# Editing a minibinder against phosphopantetheine adenylyltransferase

The target was phosphopantetheine adenylyltransferase from a Deltaproteobacteria bacterium.

Target sequence: MKAVLAGSFDPMTLGHLDLVRRGRQMFDEVIVACGHNVNKRTLFGLDERLDILRESVADLPGVTVMPFSGLLIHFCQEHGVKVILRGLRVASDFDFELRIGLANRDMAPELETIFLLTDPQLLFVSSSLVKEIAAMGGDVSRYLPEPALRRLRDRPRVA

Starting binder sequence: RDPDEFVFDPDDPEAVEEARERARRLFERYGAGEEFEEIMRNVARFPNADEAERRVLNLFVQEAEADEAAQ

In silico complex, binder last:
Amino acid sequence: MKAVLAGSFDPMTLGHLDLVRRGRQMFDEVIVACGHNVNKRTLFGLDERLDILRESVADLPGVTVMPFSGLLIHFCQEHGVKVILRGLRVASDFDFELRIGLANRDMAPELETIFLLTDPQLLFVSSSLVKEIAAMGGDVSRYLPEPALRRLRDRPRVA
Amino acid sequence: RDPDEFVFDPDDPEAVEEARERARRLFERYGAGEEFEEIMRNVARFPNADEAERRVLNLFVQEAEADEAAQ
């Protein structure tokens, strides 16, 4: 059975990687679907985000990385995906995720959303936190897989 | 995000301390109190530690407000 973890991954964090590893323990295949949205500013371009993802999961058999645009349910139908994986962190996530999951199931009844409870050590590790710390010259090595960390360190600084 | 768009007054020491306590309480609610302290210790090592703390707390307070409303 195929599952998908979708996001912007700008960049992928150890929180994201943990969800991929745990998803792979439950499903034969996990697709990491990297969203392409021209209206959203990102630190890394689509190709860089894909490269970071592929390198970060290279040692995980049964994990593939693909770009997508548009509706996630259409991506799932195109690729034979039956399960959408989401991390569930805090109470405020539940209302939003329930509404989205119910809407997705209504539109595509063959799809199911499964929540993984995020490990407390990774619960508040986000791309936004990483970008704030890095922009101020801080060390983000504890929050990122090595391919993401390398590319963040290699970027020219923006004043 | 506009770096000047804080949900608390970043120039008021009492507001900053309140923001820190709200953020700590959010993390503790979900068993992540040690992670909060580790993040804030890391931030304290920055060249602009006061600004870094305020920016990081701003992210956490926004999340705390949403979590409190969902309780």

All structures and changes in binding described here were computed, and none was checked by experiment.

Variant 1. The starting design was the first template, and it received Y30R/N42Q. Binder Tyr30, in helix 1, had rested against target Val90 and Leu123 and hydrogen-bonded to the Ala91 backbone, while binder Asn42, in helix 2, had bonded to the target's Asp139 backbone. The variant scored far below the template and was dropped. It could not be placed reliably on the target, so its contacts were unknown and neither edit could be singled out.

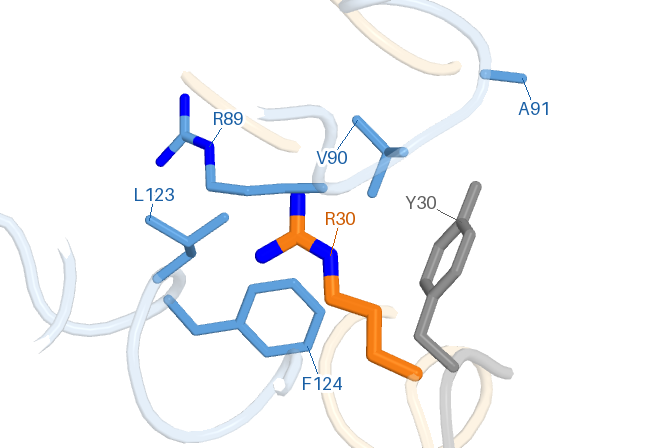
The Y30R site with target Val90, Ala91 and Leu123, showing the old side chain in gray, the new one in orange and target residues in blue. Dashes in these pictures mark polar contacts in a single prediction; only those that persist from model to model count as bonds in the text.

Variant 2. Y30R/D67N replaced the same tyrosine along with binder Asp67, a helix 3 residue hydrogen-bonded to the target's Ala91 backbone. This pair also underperformed badly in silico and was discarded. Again the binding mode was uncertain. The shared Y30R was a natural suspect, since it put a flexible, charged side chain by a nonpolar patch, but it was never tested alone.

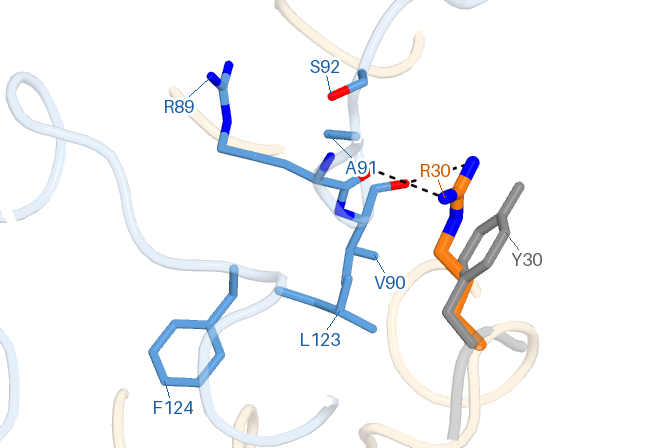
The Y30R site with target Arg89, Val90, Ala91 and Leu123.

Variant 3. F46I changed a binder loop residue that had lain against target Ile133, Met136 and Gly138. It outperformed the template by a wide margin in silico and became the new template. Ile46 kept the Met136 and Gly138 contacts, while binder Val43 took over at Ile133 and binder Asn42 gained a hydrogen bond to target Tyr143. The smaller side chain may have let the neighboring part of helix 2 settle closer.

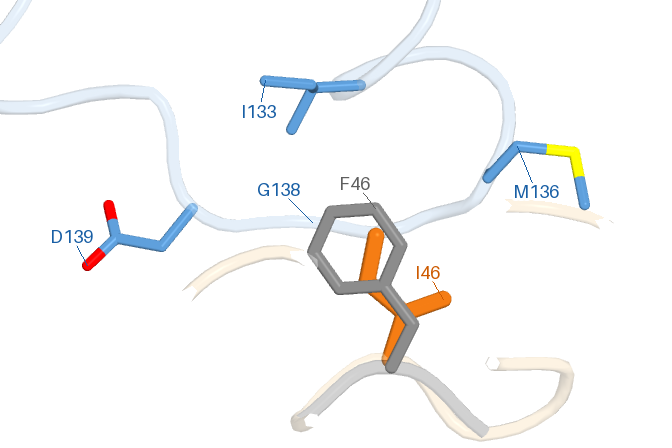
The F46I site with target Ile133, Met136 and Gly138.

Variant 4. V7P/E35Q combined an edit at binder Val7, a loop residue with no lasting target contact, with one at Glu35 in helix 2, which had touched target Gln121. The variant scored level with the template and was not kept. Pro7 made no regular contact either. Gln35 lay against target Gln121 and Phe124 and bonded to their backbones, and binder Glu38 bonded to target Tyr143, but binder Tyr30 left Leu123. New hydrogen bonds need not bring a net gain, partly because they replace bonds to water.

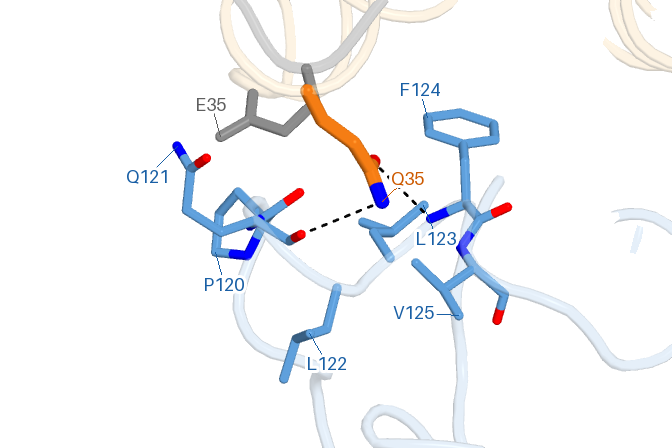
The E35Q site with target Gln121 and Phe124.

Variant 5. L26Q altered a helix 1 leucine that had leaned on target Phe124. The result fell far below the template, which stayed in place. Gln26 still reached Phe124, so the likely problem was the kind of contact: a polar amide is a poor substitute for leucine against an aromatic ring, and it may also have unsettled the binder's own core.

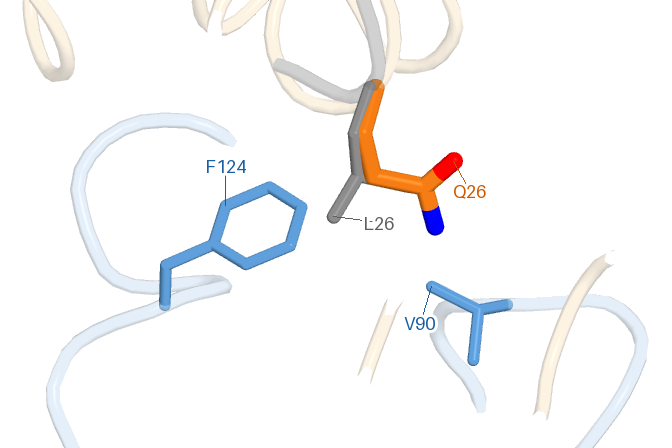
The L26Q site with target Val90 and Phe124.

Variant 6. F27Y/E38M edited binder Phe27, another helix 1 partner of target Phe124, and Glu38 in helix 2, which had formed a salt bridge with target Arg142. The variant underperformed heavily in silico and was set aside. Tyr27 still met Phe124 and Met38 still lay along Arg142, but the salt bridge was gone, as was the bond from binder Asn42 to Tyr143. Losing the charge pair was a plausible cause, though the added hydroxyl could also have contributed.

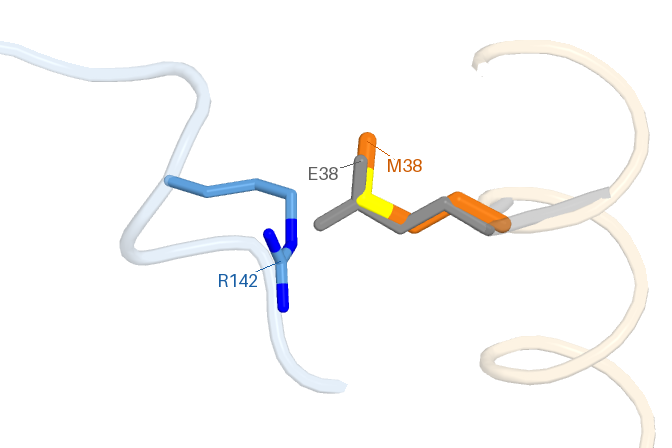
The E38M site with target Arg142.

Variant 7. D2P changed a loop residue near the binder's N-terminus that had no consistent contact with the target. It scored about the same as the template and was not adopted. Pro2 also stayed clear of the target, which probably explained the indifference.

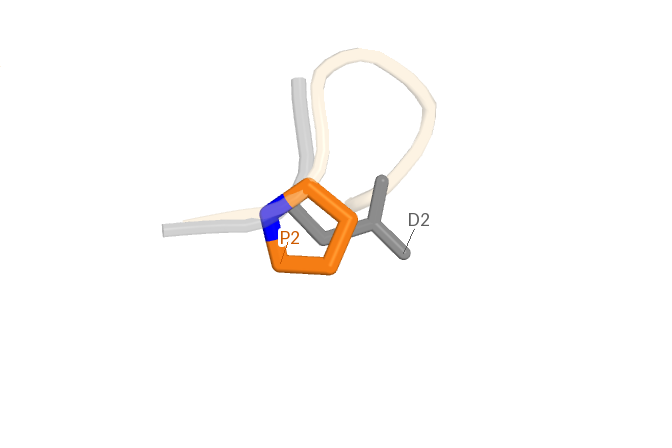
The D2P site, with no target residue near enough to be drawn.

Variant 8. D67H replaced the binder aspartate that had bonded to the target's Ala91 backbone. The template stood, as this variant scored far below it. His67 touched Ala91 without the hydrogen bond, binder Ala70 lost its own Ala91 contact, and the Asn42 bond to target Tyr143 disappeared. A compact carboxylate is well suited to accepting a bond from a backbone NH, and the bulkier ring may have shifted the binder.

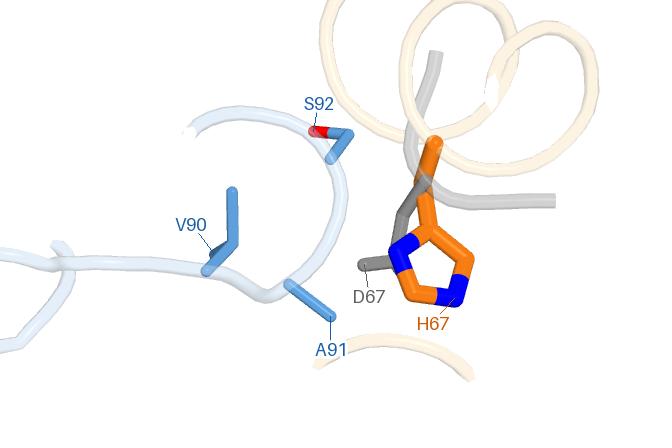
The D67H site with target Val90, Ala91 and Ser92.

Variant 9. A70N changed an alanine near the end of helix 3 that had sat against target Ala91 and Ser92. It underperformed the template in silico and was dropped. Asn70 touched only Ala91. The larger, polar side chain probably fitted this close approach less well than a methyl group.

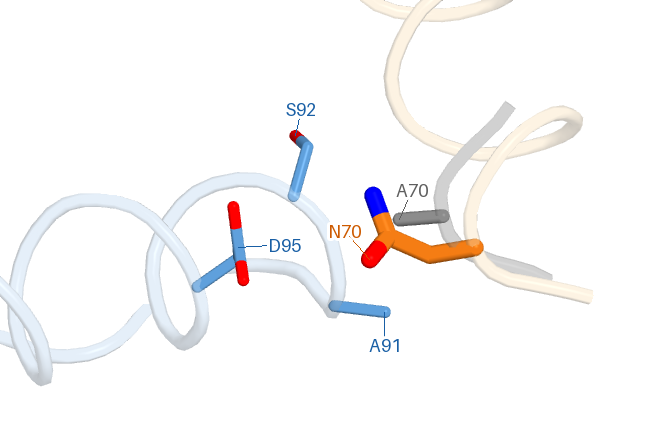
The A70N site with target Ala91, Ser92 and Asp95.

Variant 10. F27I/R55Q replaced binder Phe27, beside target Phe124, and Arg55 in helix 3, which had lain against target Met136. The pair scored far below the template and was not retained. No dependable bound structure emerged, so the loss could not be traced to a particular contact or edit.

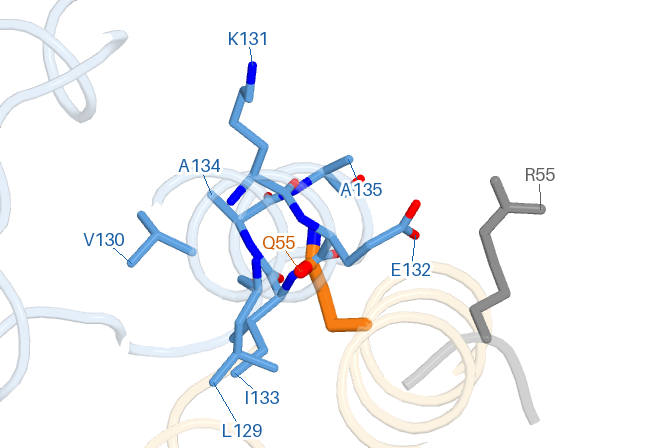
The R55Q site, with the variant overlaid on the template's pose, near target Leu129, Glu132 and Ile133.

Variant 11. A32S/E35I edited helix 2, where binder Ala32 had touched target Pro120 and Phe124 and Glu35 had touched Gln121. In silico the variant tied with the template, which was retained. Ser32 bonded to the Pro120 backbone and stayed against Phe124, Ile35 kept the Gln121 contact, and binder Tyr30 traded Leu123 for Phe124. Together with variant 4, this suggested that position 35 tolerated quite different side chains.

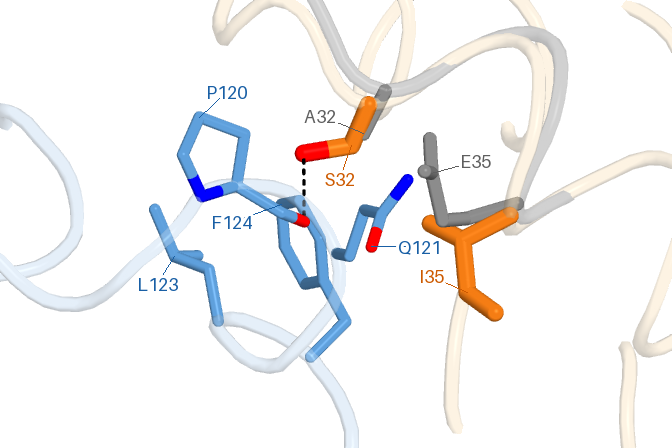
The A32S/E35I sites with target Pro120, Gln121 and Phe124.

Variant 12. F27V altered the binder phenylalanine next to target Phe124, this time alone. It scored below the template and was not carried forward. Val27 still touched Phe124, and binder Phe60 now reached it too, but this apparently did not make up for the broad face of the lost ring.

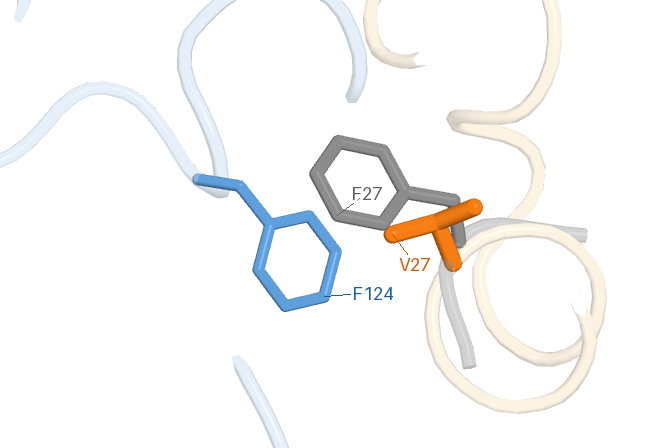
The F27V site with target Phe124.

Variant 13. I46L/A66I changed binder Ile46, which had rested on target Met136 and Gly138, and Ala66 in helix 3, which had only grazed target Ser92. The variant underperformed severely in silico and was discarded. Leu46 kept the same partners and Ile66 pressed on Ser92, but the Val43 and Asn42 contacts gained in variant 3 vanished, and binder Glu63 came near the similarly charged target Asp93. Either the altered branching at 46 or the extra bulk at 66 could have displaced the binder.

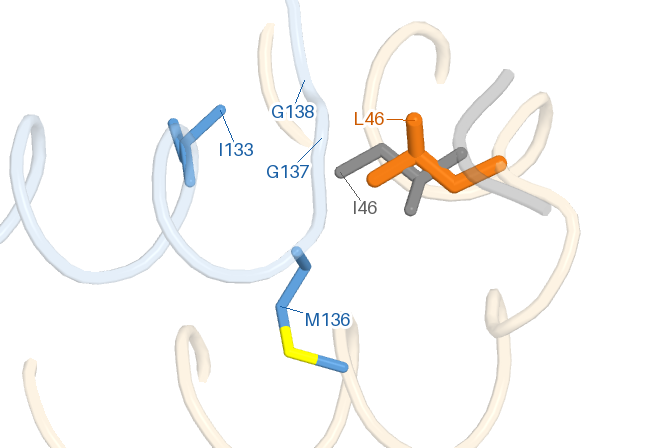
The I46L site with target Ile133, Met136 and Gly138.

Variant 14. E51Y/Q62R edited helix 3, where binder Glu51 had touched target Met136 and Gln62 had made no persistent contact. The pair outperformed the template in silico and replaced it, with F46I still in place. Tyr51 lay against Met136, while Arg62 remained without a regular partner. An aromatic ring generally suits methionine better than a carboxylate does, but Arg62 might have helped through charge or helix stability, so the credit stayed with the pair.

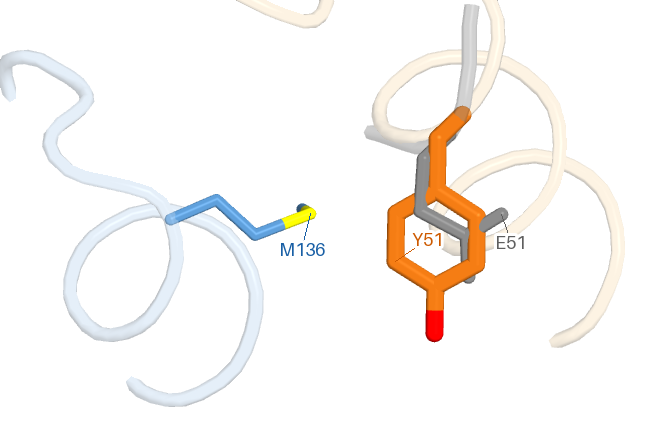
The E51Y site with target Met136.

Variant 15. L59G/A70L replaced binder Leu59, which had spanned target Ser128, Leu129 and Glu132 from helix 3, and Ala70, beside target Ala91 and Ser92. Scoring far below the template, it went no further. Leu70 kept the alanine's partners, but Gly59 lost its hold on the target, and the Val43 contact with Ile133 and the Asn42 bond to Tyr143 also went. Glycine probably left a cavity and weakened the helix, although the bulk of Leu70 may have shared the blame.

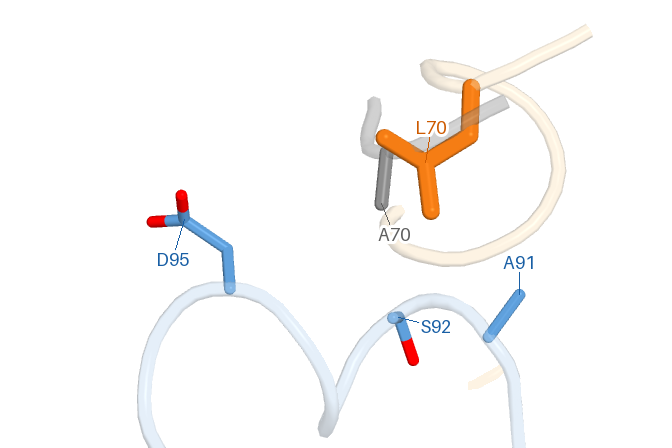
The A70L site with target Ala91, Ser92 and Asp95.

Variant 16. Y30H changed the binder tyrosine that had covered target Val90 and Leu123 and bonded to the Ala91 backbone. It underperformed in silico, leaving the template unchanged. His30 touched Val90, Leu123 and Phe124 but made no bond to Ala91, and binder Ala32 slipped off target Pro120. Histidine probably lacked the reach of the tyrosine hydroxyl.

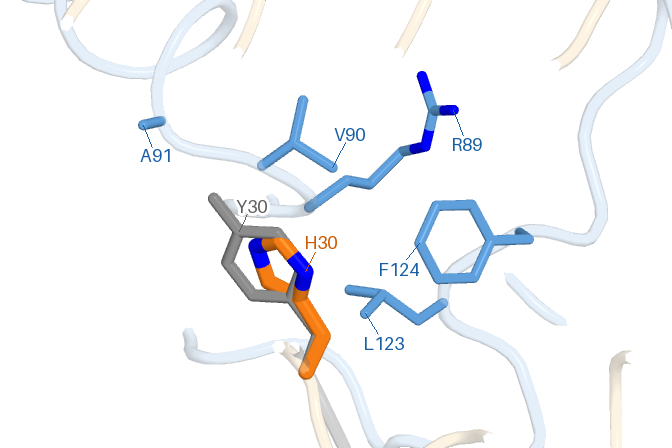
The Y30H site with target Val90, Ala91, Leu123 and Phe124.

Variant 17. R55F replaced a binder arginine that, in this template, formed a salt bridge with target Glu132 and lay against Met136. The variant scored far below the template and was dropped. Phe55 touched both residues but could not pair with the charge, and binder Tyr51 lost Met136 while Ala32 lost Pro120. The ring likely left Glu132 without its partner and may have crowded out Tyr51.

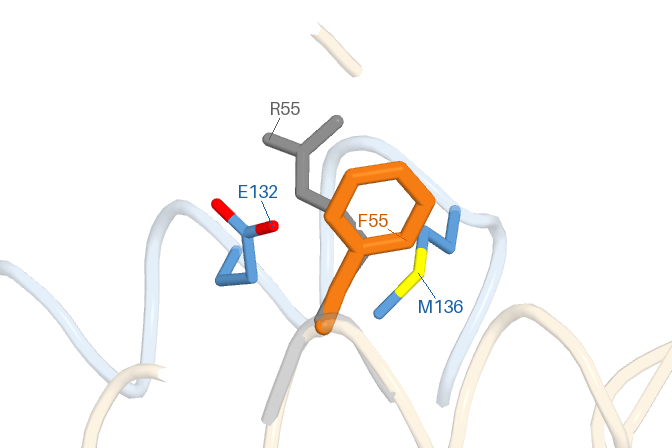
The R55F site with target Glu132 and Met136.

The best design overall was variant 14, carrying F46I/E51Y/Q62R. It scored far above the starting design, and its interface was predicted with confidence.

Final binder sequence: RDPDEFVFDPDDPEAVEEARERARRLFERYGAGEEFEEIMRNVARIPNADYAERRVLNLFVREAEADEAAQ

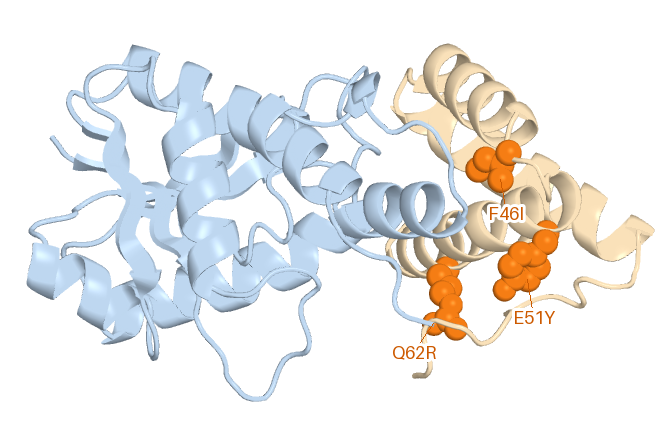
The final complex, with the target in pale blue, the binder in pale orange and side chains that differ from the start as orange spheres.

The predictions favored nonpolar cover for the target's hydrophobic patches. Target Phe124 was best served by binder Leu26 and Phe27, and Val90 and Leu123 by Tyr30, which also reached the Ala91 backbone. Around target Ile133 and Met136, isoleucine was preferred to phenylalanine at binder position 46, and Tyr51 helped, at least as a pair with Arg62. Binder Val56, Leu59 and Phe60 covered target Leu129, though only Leu59 was edited, and never alone.

At polar sites, the predictions favored binder Arg55 opposite target Glu132, and Asp67 with a small Ala70 at target Ala91 and Ser92. The final model also paired binder Glu38 with Arg142, Asn42 with Asp139 and Tyr143, and Glu63 with Arg89, although no variant isolated these. Binder positions 2, 7, 32 and 35 appeared tolerant. The changes to avoid for predicted binding were polar or smaller side chains against Phe124, added bulk near Ala91 and Ser92, and edits that kept a contact but gave up a salt bridge or a hydrogen bond to the Ala91 backbone.